Biochemist: The target is the bacterial ribonuclease VapC.

Target sequence: MIVVDSSVWIDYFTGKNSPGVEKLDSLLGEELLAIGDLILVEVLQGFRADKDFRQARKLLLSLTVVNMLDTTIALKSAANFRTLRKKGITVRKTIDAIIATYCIENKITLLHSDKDFHPFHKYLKLKSAVAGT

Starting antibody Fv: VH: QITLKESGPTLVKPTQTLTLTCTFSGFVNGFDWMRASWIRQPPGKALEWLASISKGGIETNNPSLKSRLTVTKDTSKNQVVLTMTNMDPVDTATYYCARVRQTRRGGYFMSVWGQGTLVTVSS VL: DIQMTQSPSSLSTSVGDRVTITCRASQGISSNLAWYQQKPGKAPKLLIYAASRLHSGVASRFSGSGSGTDFTFTISSLQPEDVATYFCQQSYNGPATFGQGTKLEIK

A model of the two together, with the target as the first chain:
């Protein structure tokens, strides 16, 4: 199972051709693709036209939807944030720490194009689907 | 591994309507996202793109075929259906369906092809 | 419509030889070119996309190069299983169009 981050979804829906989008297209139908509930919020809130929102909602809900946050993940996400801070790395967004921690704890690969995930790959064994993203 | 298989009649008479079905197998999830094309190859001739269907279910047809083509997607059956009206002996060809992928620069290519089905149009 | 012209139309060469096939577009198509292999009675198989990118599972003896209007497909060392027709396809503008093909034989 591969979780796709909002950075890739936003590029896809805006028509940007990026390495992350190319990887996503190659994985459709071949791998079990998933979107987290927190990622749904980030992606869907960006649609201004009701028609575009409904179309994106239909497409995203056709994938596997996972619930990313519970008490266990909350505690482990806080611990991971503190570990990175002790290494001199400031995680900019709490949501990124939650997404990364969910993927680490469940041994799930994350497809992303956001360099803010690199410390989780480097120090906390986050698996990424596209090298150098 | 995704595989595609064309099904439908192998013989049609002139003026009849051809309906071909492409069935996707081995597709894990997210069929609503799938893009597909229909392509034909007359015996001994070059491949000709007929039509495509997008992830939103929007068809694009080869303008040289004057709207003889309709393509639909049935996500409940993992199928893409081609309908081609007013068949003529010159439409005799092997008909392929293909999964479409798109490059970074907006180009597209047929990453997986069905085995093809020969459709003969004769009296 | 963008016309794709392949050269040569047929080729006969020996096992182990380097094979070169060219494809010319009637207008610039950037790198929006794919190469396919079709064996007799079989469906086409994608080898190369985006002019030079090897499709997953394709042998490394196959390669592609070029941009704009002039494109080259190469087999570094011809194998017996490479007997097929090879053709290019553009998808830059208008209907996707295909070259007429190059029939490759061993002699």
């Amino acid at each position: 199972m591969i979780v796709v981050d909002s950075s890739v979804w936003i590029d896809y829906f805006t028509g940007k051709n990026s390495p992350g989008v190319e990887k996503l297209d190659s994985l459709l139908g071949e791998e079990l693709l998933a979107i987290g509930d927190l990622i749904l919020v980030e992606v869907l809130q960006g649609f201004r036209a009701d028609k575009d929102f409904r179309q994106a909602r239909k497409l995203l809900l056709s994938l596997t939807v996972v619930n990313m946050l519970d008490t266990t993940i909350a505690l482990k996400s806080a611990a991971n944030f503190r570990t990175l801070r002790k290494k001199g790395i400031t995680v900019r967004k709490t949501i990124d720490a939650i997404i990364a921690t969910y993927c680490i704890e469940n041994k799930i690969t994350l497809l992303h194009s956001d360099k803010d995930f690199h410390p989780f790959h480097k120090y906390l064994k986050l698996k990424s689907a596209v090298a150098g993203t | 591994q995704i595989t595609l298989k064309e099904s439908g009649p192998t013989l049609v008479k002139p003026t009849q309507t051809l309906t071909l079905t492409c069935t996707f197998s081995g597709f894990v999830n997210g069929f609503d996202w799938m893009r597909a094309s229909w392509i034909r190859q007359p015996p001994g001739k070059a491949l000709e793109w007929l039509a495509s269907i997008s992830k939103g279910g929007i068809e694009t047809n080869n303008p040289s075929l004057k709207s003889r083509l309709t393509v639909t997607k049935d996500t409940s059956k993992n199928q893409v259906v081609l309908t081609m009206t007013n068949m003529d002996p010159v439409d005799t060809a092997t008909y392929y369906c293909a999964r479409v992928r798109q490059t970074r620069r907006g180009g597209y290519f047929m990453s997986v092809w069905g085995q093809g089905t020969l459709v003969t149009v004769s009296s | 419509d963008i016309q794709m012209t392949q050269s040569p139309s047929s080729l006969s060469t020996s096992v182990g030889d380097r094979v070169t096939i060219t494809c010319r577009a009637s207008q610039g198509i950037s790198s929006n070119l794919a190469w396919y292999q079709q064996k007799p009675g079989k469906a086409p198989k994608l080898l190369i996309y985006a002019a030079s990118r090897l499709h997953s599972g394709v042998a490394s003896r196959f390669s592609g190069s070029g941009s704009g209007t002039d494109f080259t497909f190469t087999i570094s060392s011809l194998q017996p299983e490479d007997v097929a027709t090879y053709f290019c396809q553009q998808s830059y503008n208008g209907p996707a169009t295909f070259g007429q093909g190059t029939k490759l034989e061993i002699k």

Structural biologist: All structures and binding effects discussed here are computed predictions rather than experimental measurements.

Biochemist: Numbering sequentially along each chain, the first trial is heavy G30→K. What happens?

Structural biologist: The glycine only grazes target S62 and L63. With lysine, the modelled interface deteriorates sharply, so the starting design stays the running best. No reliable bound arrangement emerges, perhaps because a long, charged side chain has no room here.

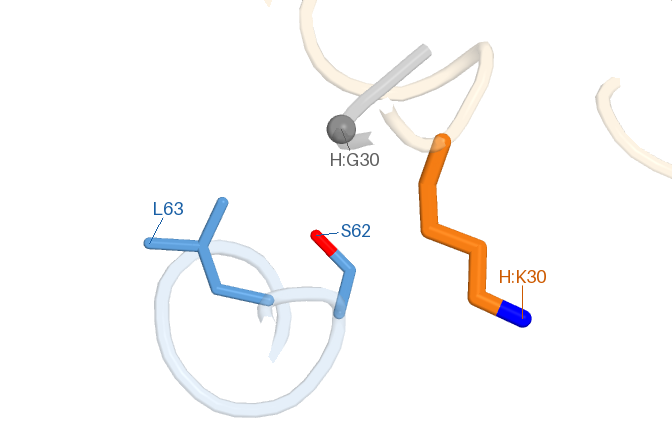
Heavy G30→K beside target S62 and L63, with the old residue in gray, the new one in orange and the target's residues in blue. Each close-up shows one of several predicted models, with close polar atoms joined by dashes; the description keeps to bonds found in a majority of the models.

Biochemist: What about heavy W33→F?

Structural biologist: In CDR-H1, the tryptophan nestles among target W9, Y12, F13, L28, L59, L60 and L63, and hydrogen-bonds to target S62 and the L59 backbone. Predicted affinity increases, and the mutation is kept. Phenylalanine retains those contacts except for target F13 and the hydrogen bonds. Elsewhere, heavy N29 loses a hydrogen bond to target T64, and heavy R99 a salt bridge to target E30. The smaller, nonpolar ring may fit this hydrophobic pocket well enough to outweigh those losses.

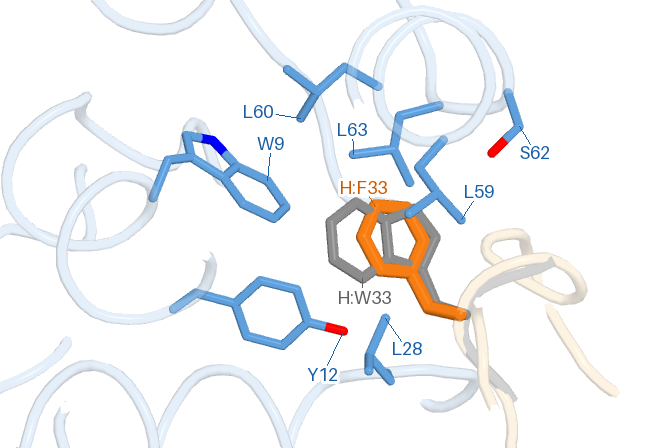
Heavy W33→F with target W9, Y12, L28, L59, L60, S62 and L63.

Biochemist: And heavy N29→W, in the same loop?

Structural biologist: The asparagine rests against target L32 and hydrogen-bonds to the backbone of target L33. The mutation brings a large predicted loss and is dropped. The complex cannot be modelled confidently; tryptophan is probably too bulky to reproduce that close polar contact with the target strand.

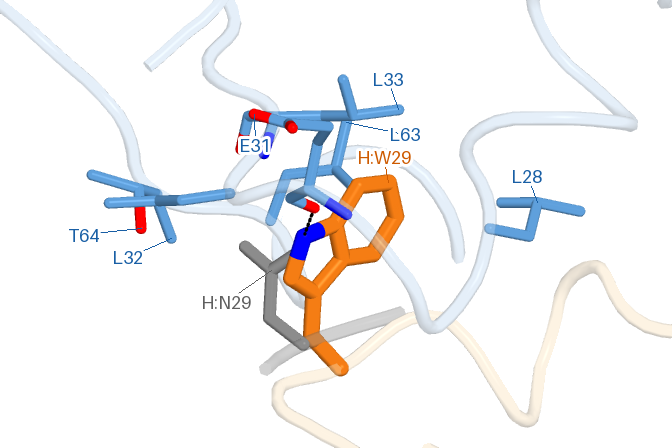
Heavy N29→W with target L28, E31, L32, L33, L63 and T64.

Biochemist: How does heavy F27→Q + G30→S + D32→I fare?

Structural biologist: Heavy F27 lies against target G29, heavy G30 brushes target L28 and L63, and heavy D32 touches target S62. The combination is predicted to be severely damaging, so the running best stands. There is no trustworthy placement to inspect. CDR-H1 may lose its shape, but no single mutation can be blamed.

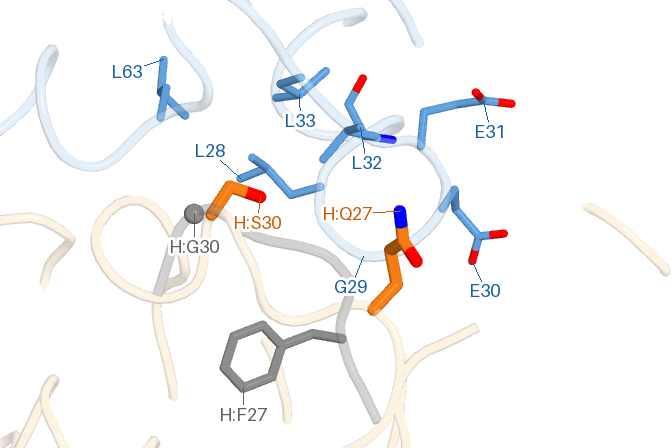
Heavy F27→Q + G30→S with target L28 through L33 and L63.

Biochemist: What does heavy G30→A do?

Structural biologist: The glycine skims target L28 and L63. Predicted affinity is essentially unchanged, and glycine stays. Alanine also grazes target G29. Heavy V28 and R99 regain contact with target E30, while heavy R101 loses its packing against target D25. There seems to be room for a methyl group, though little reward.

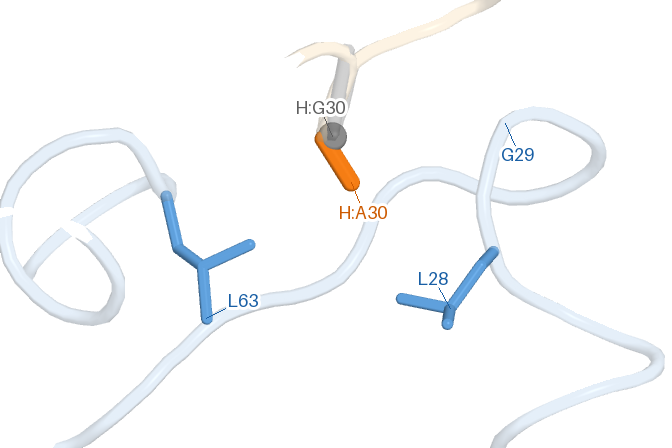
Heavy G30→A with target L28, G29 and L63.

Biochemist: And heavy G56→F, in CDR-H2?

Structural biologist: This glycine hardly reaches target Q55. The modelled interface improves, making this the running best. The new ring lies against target F13, Q55 and L59, and heavy D32 gains a salt bridge to target K58. The ring likely covers hydrophobic surface beside the pocket holding heavy F33.

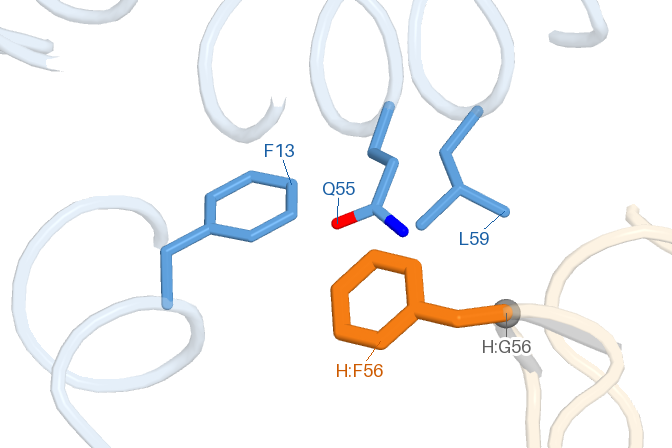
Heavy G56→F with target F13, Q55 and L59.

Biochemist: What comes of heavy N29→S?

Structural biologist: Here the asparagine touches target L32 and hydrogen-bonds to the backbone at target G29 and L33. The variant is expected to be a weaker binder and is set aside. Serine keeps those bonds and adds one to the backbone of target E31, but no longer packs against target L32. Asparagine's fit apparently matters more than an extra hydrogen bond.

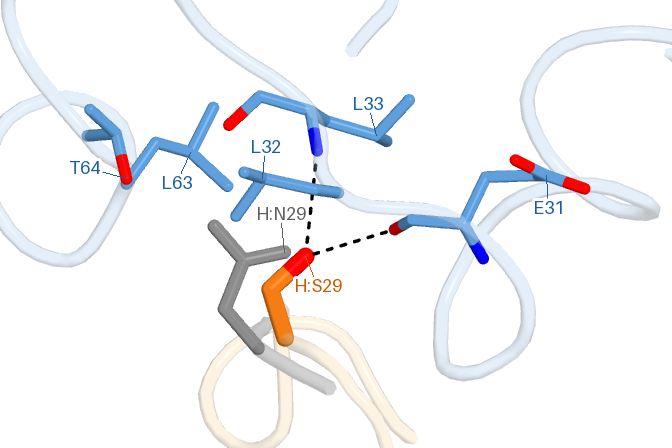
Heavy N29→S with target E31, L32, L33, L63 and T64.

Biochemist: How about heavy Q102→I, in CDR-H3?

Structural biologist: The glutamine makes only glancing contact with target D25. The mutation is predicted to be tolerated, without benefit, and is not kept. Isoleucine touches that residue just as lightly, suggesting that neither side chain contributes much.

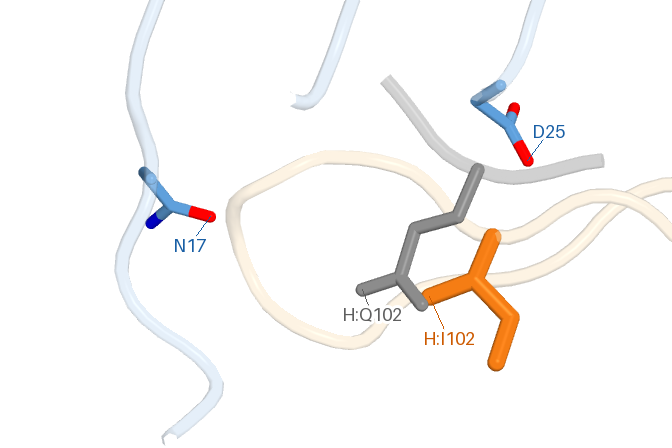
Heavy Q102→I with target N17 and D25.

Biochemist: And heavy F56→W?

Structural biologist: The phenylalanine covers target F13, Q55 and L59. Predicted affinity holds about level, so it stays. Tryptophan keeps those contacts and reaches target A56, but the smaller ring probably already covers the useful surface.

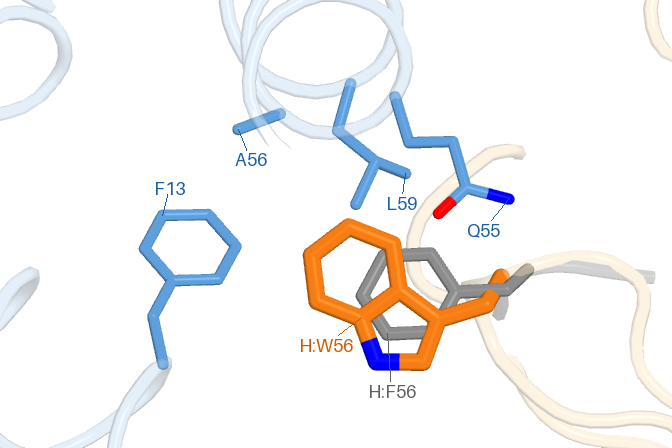
Heavy F56→W with target F13, Q55, A56 and L59.

Biochemist: What happens with heavy D32→P + K55→Q + Y108→W?

Structural biologist: Heavy D32 pairs with target K58 and touches target S62. Heavy K55, in CDR-H2, lies against target Y12 and L59, while heavy Y108, in CDR-H3, has no lasting target contact. The result is a predicted gain, and all three mutations join the running best.

The proline sits against target L59 and S62, the glutamine touches and hydrogen-bonds to target Y12, and the tryptophan makes no steady contact. Heavy N29 trades its contacts with target G29 and L32 for target L63 and T64, and heavy framework T75 meets target K58. The new hydrogen bond or a stiffer CDR-H1 could help, but this trial cannot separate the effects.

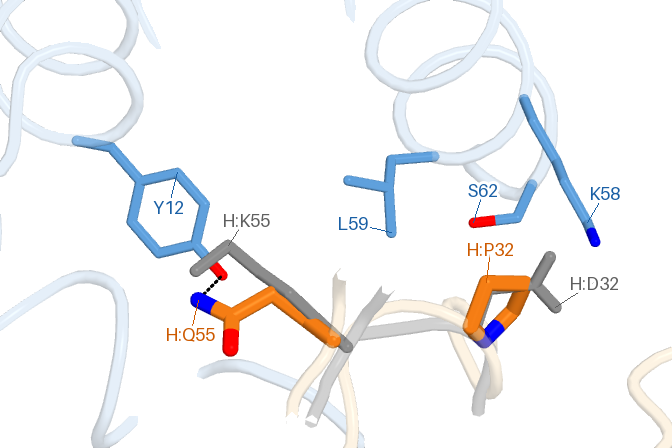
Heavy D32→P + K55→Q with target Y12, K58, L59 and S62.

Biochemist: What about the reversal, heavy P32→D?

Structural biologist: The proline rests on target L59 and S62. There is no clear predicted gain or loss, and proline remains. Aspartate restores the salt bridge to target K58, and heavy N29 resumes its previous contacts. The preceding gain therefore probably owes more to heavy K55→Q, Y108→W or both.

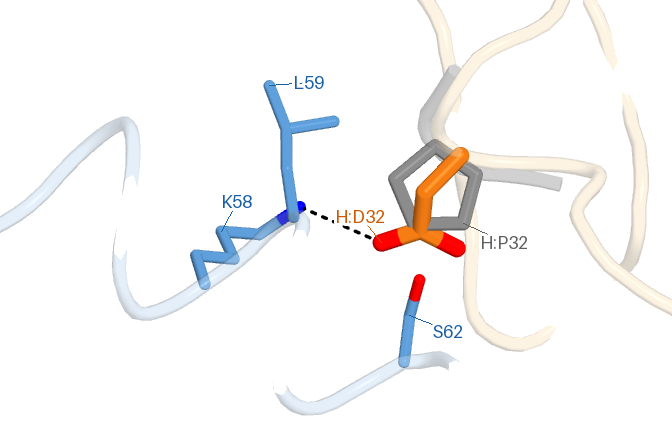
Heavy P32→D with target K58, L59 and S62.

Biochemist: How does heavy Q102→I behave on this running best?

Structural biologist: The glutamine still just brushes target D25. Predicted affinity again scarcely moves, and glutamine stays. The isoleucine's backbone hydrogen-bonds to target D25, while heavy R104 loses its bond to the backbone of target N17, possibly an even trade.

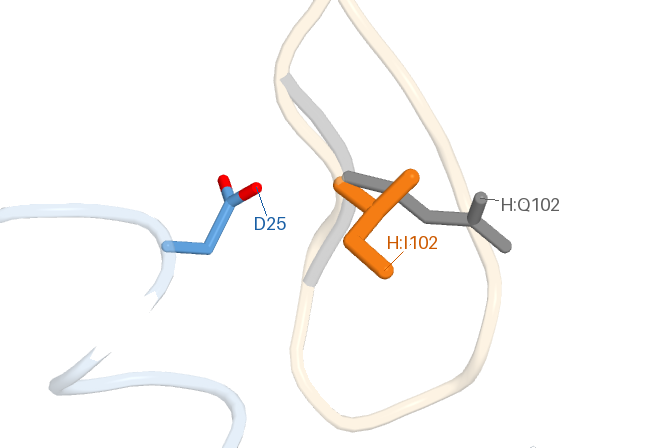
Heavy Q102→I with target D25.

Biochemist: And heavy R35→F + R101→I + R104→T?

Structural biologist: Heavy R35, in CDR-H1, and R101, in CDR-H3, form salt bridges with target D25, the latter also touching target S26. Heavy R104 lies against target N17 and P19 and bonds to the N17 backbone. Predicted affinity decreases, so the arginines stay. Phenylalanine and isoleucine make no stable target contact, and threonine only touches target N17, although heavy M34 now reaches target L28. Lost charge pairing is a plausible cause, but the individual contributions are unresolved.

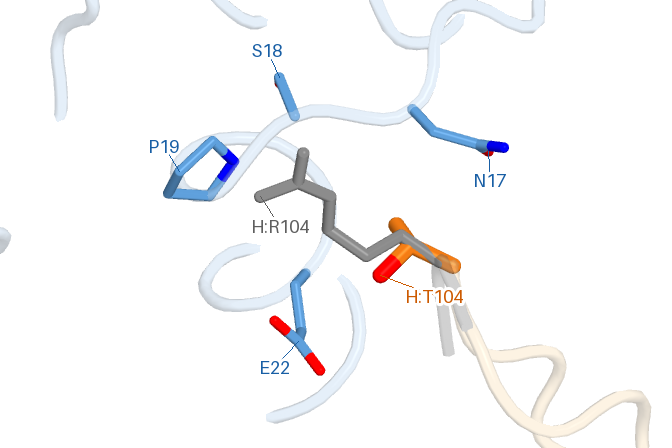
Heavy R104→T with target N17, S18, P19 and E22.

Biochemist: What does heavy P32→A + Q55→E + G57→N do?

Structural biologist: The proline contacts target L59 and S62, the glutamine bonds to target Y12, and the glycine, in CDR-H2, has no regular target partner. The set is predicted to be tolerated but offers no advantage, and is not carried forward. Alanine only grazes the proline's partners, glutamate keeps the bond to target Y12 and touches target L59, and the new asparagine stays unengaged. Heavy N29 shifts back toward target G29 and L32. These positions seem to allow some variety, although opposing effects could cancel.

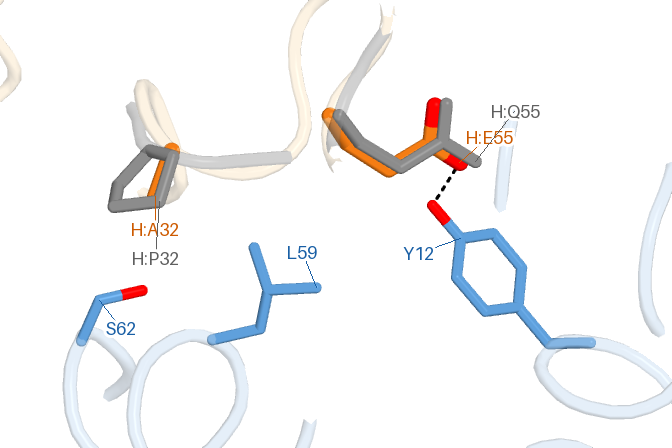
Heavy Q55→E + P32→A with target Y12, L59 and S62.

Biochemist: Which design is best overall?

Structural biologist: The one carrying heavy D32→P + W33→F + K55→Q + G56→F + Y108→W, which is expected to be a much stronger binder than the start.

Its sequence: VH: QITLKESGPTLVKPTQTLTLTCTFSGFVNGFPFMRASWIRQPPGKALEWLASISQFGIETNNPSLKSRLTVTKDTSKNQVVLTMTNMDPVDTATYYCARVRQTRRGGWFMSVWGQGTLVTVSS VL: DIQMTQSPSSLSTSVGDRVTITCRASQGISSNLAWYQQKPGKAPKLLIYAASRLHSGVASRFSGSGSGTDFTFTISSLQPEDVATYFCQQSYNGPATFGQGTKLEIK

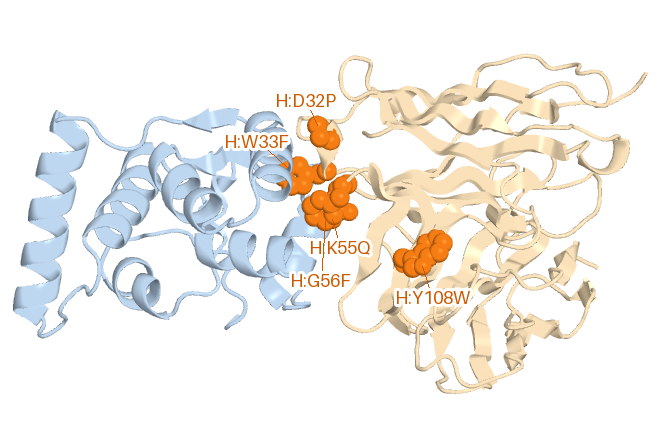
The whole final complex, with the target pale blue, the binder pale orange and side chains that differ from the start as orange spheres.

Biochemist: So what does this target want from a binder?

Structural biologist: The predictions favor phenylalanine at heavy 33, in the target's pocket of aromatics and leucines, and phenylalanine or tryptophan at heavy 56, over target F13 and L59. They favor asparagine at heavy 29, against the target backbone, and glycine or alanine at heavy 30. Heavy 32 is more permissive, and a hydrogen-bonding partner for target Y12 at heavy 55 may help.

The target's acidic residues appear to suit arginines: heavy R35 and R101 at target D25, heavy R99 at target E30, and light R53 at target E22, though the last two are never varied. The predictions argue against large side chains at heavy 29 or 30, shrinking heavy 29 to serine, and removing the arginines at heavy 35, 101 and 104 together.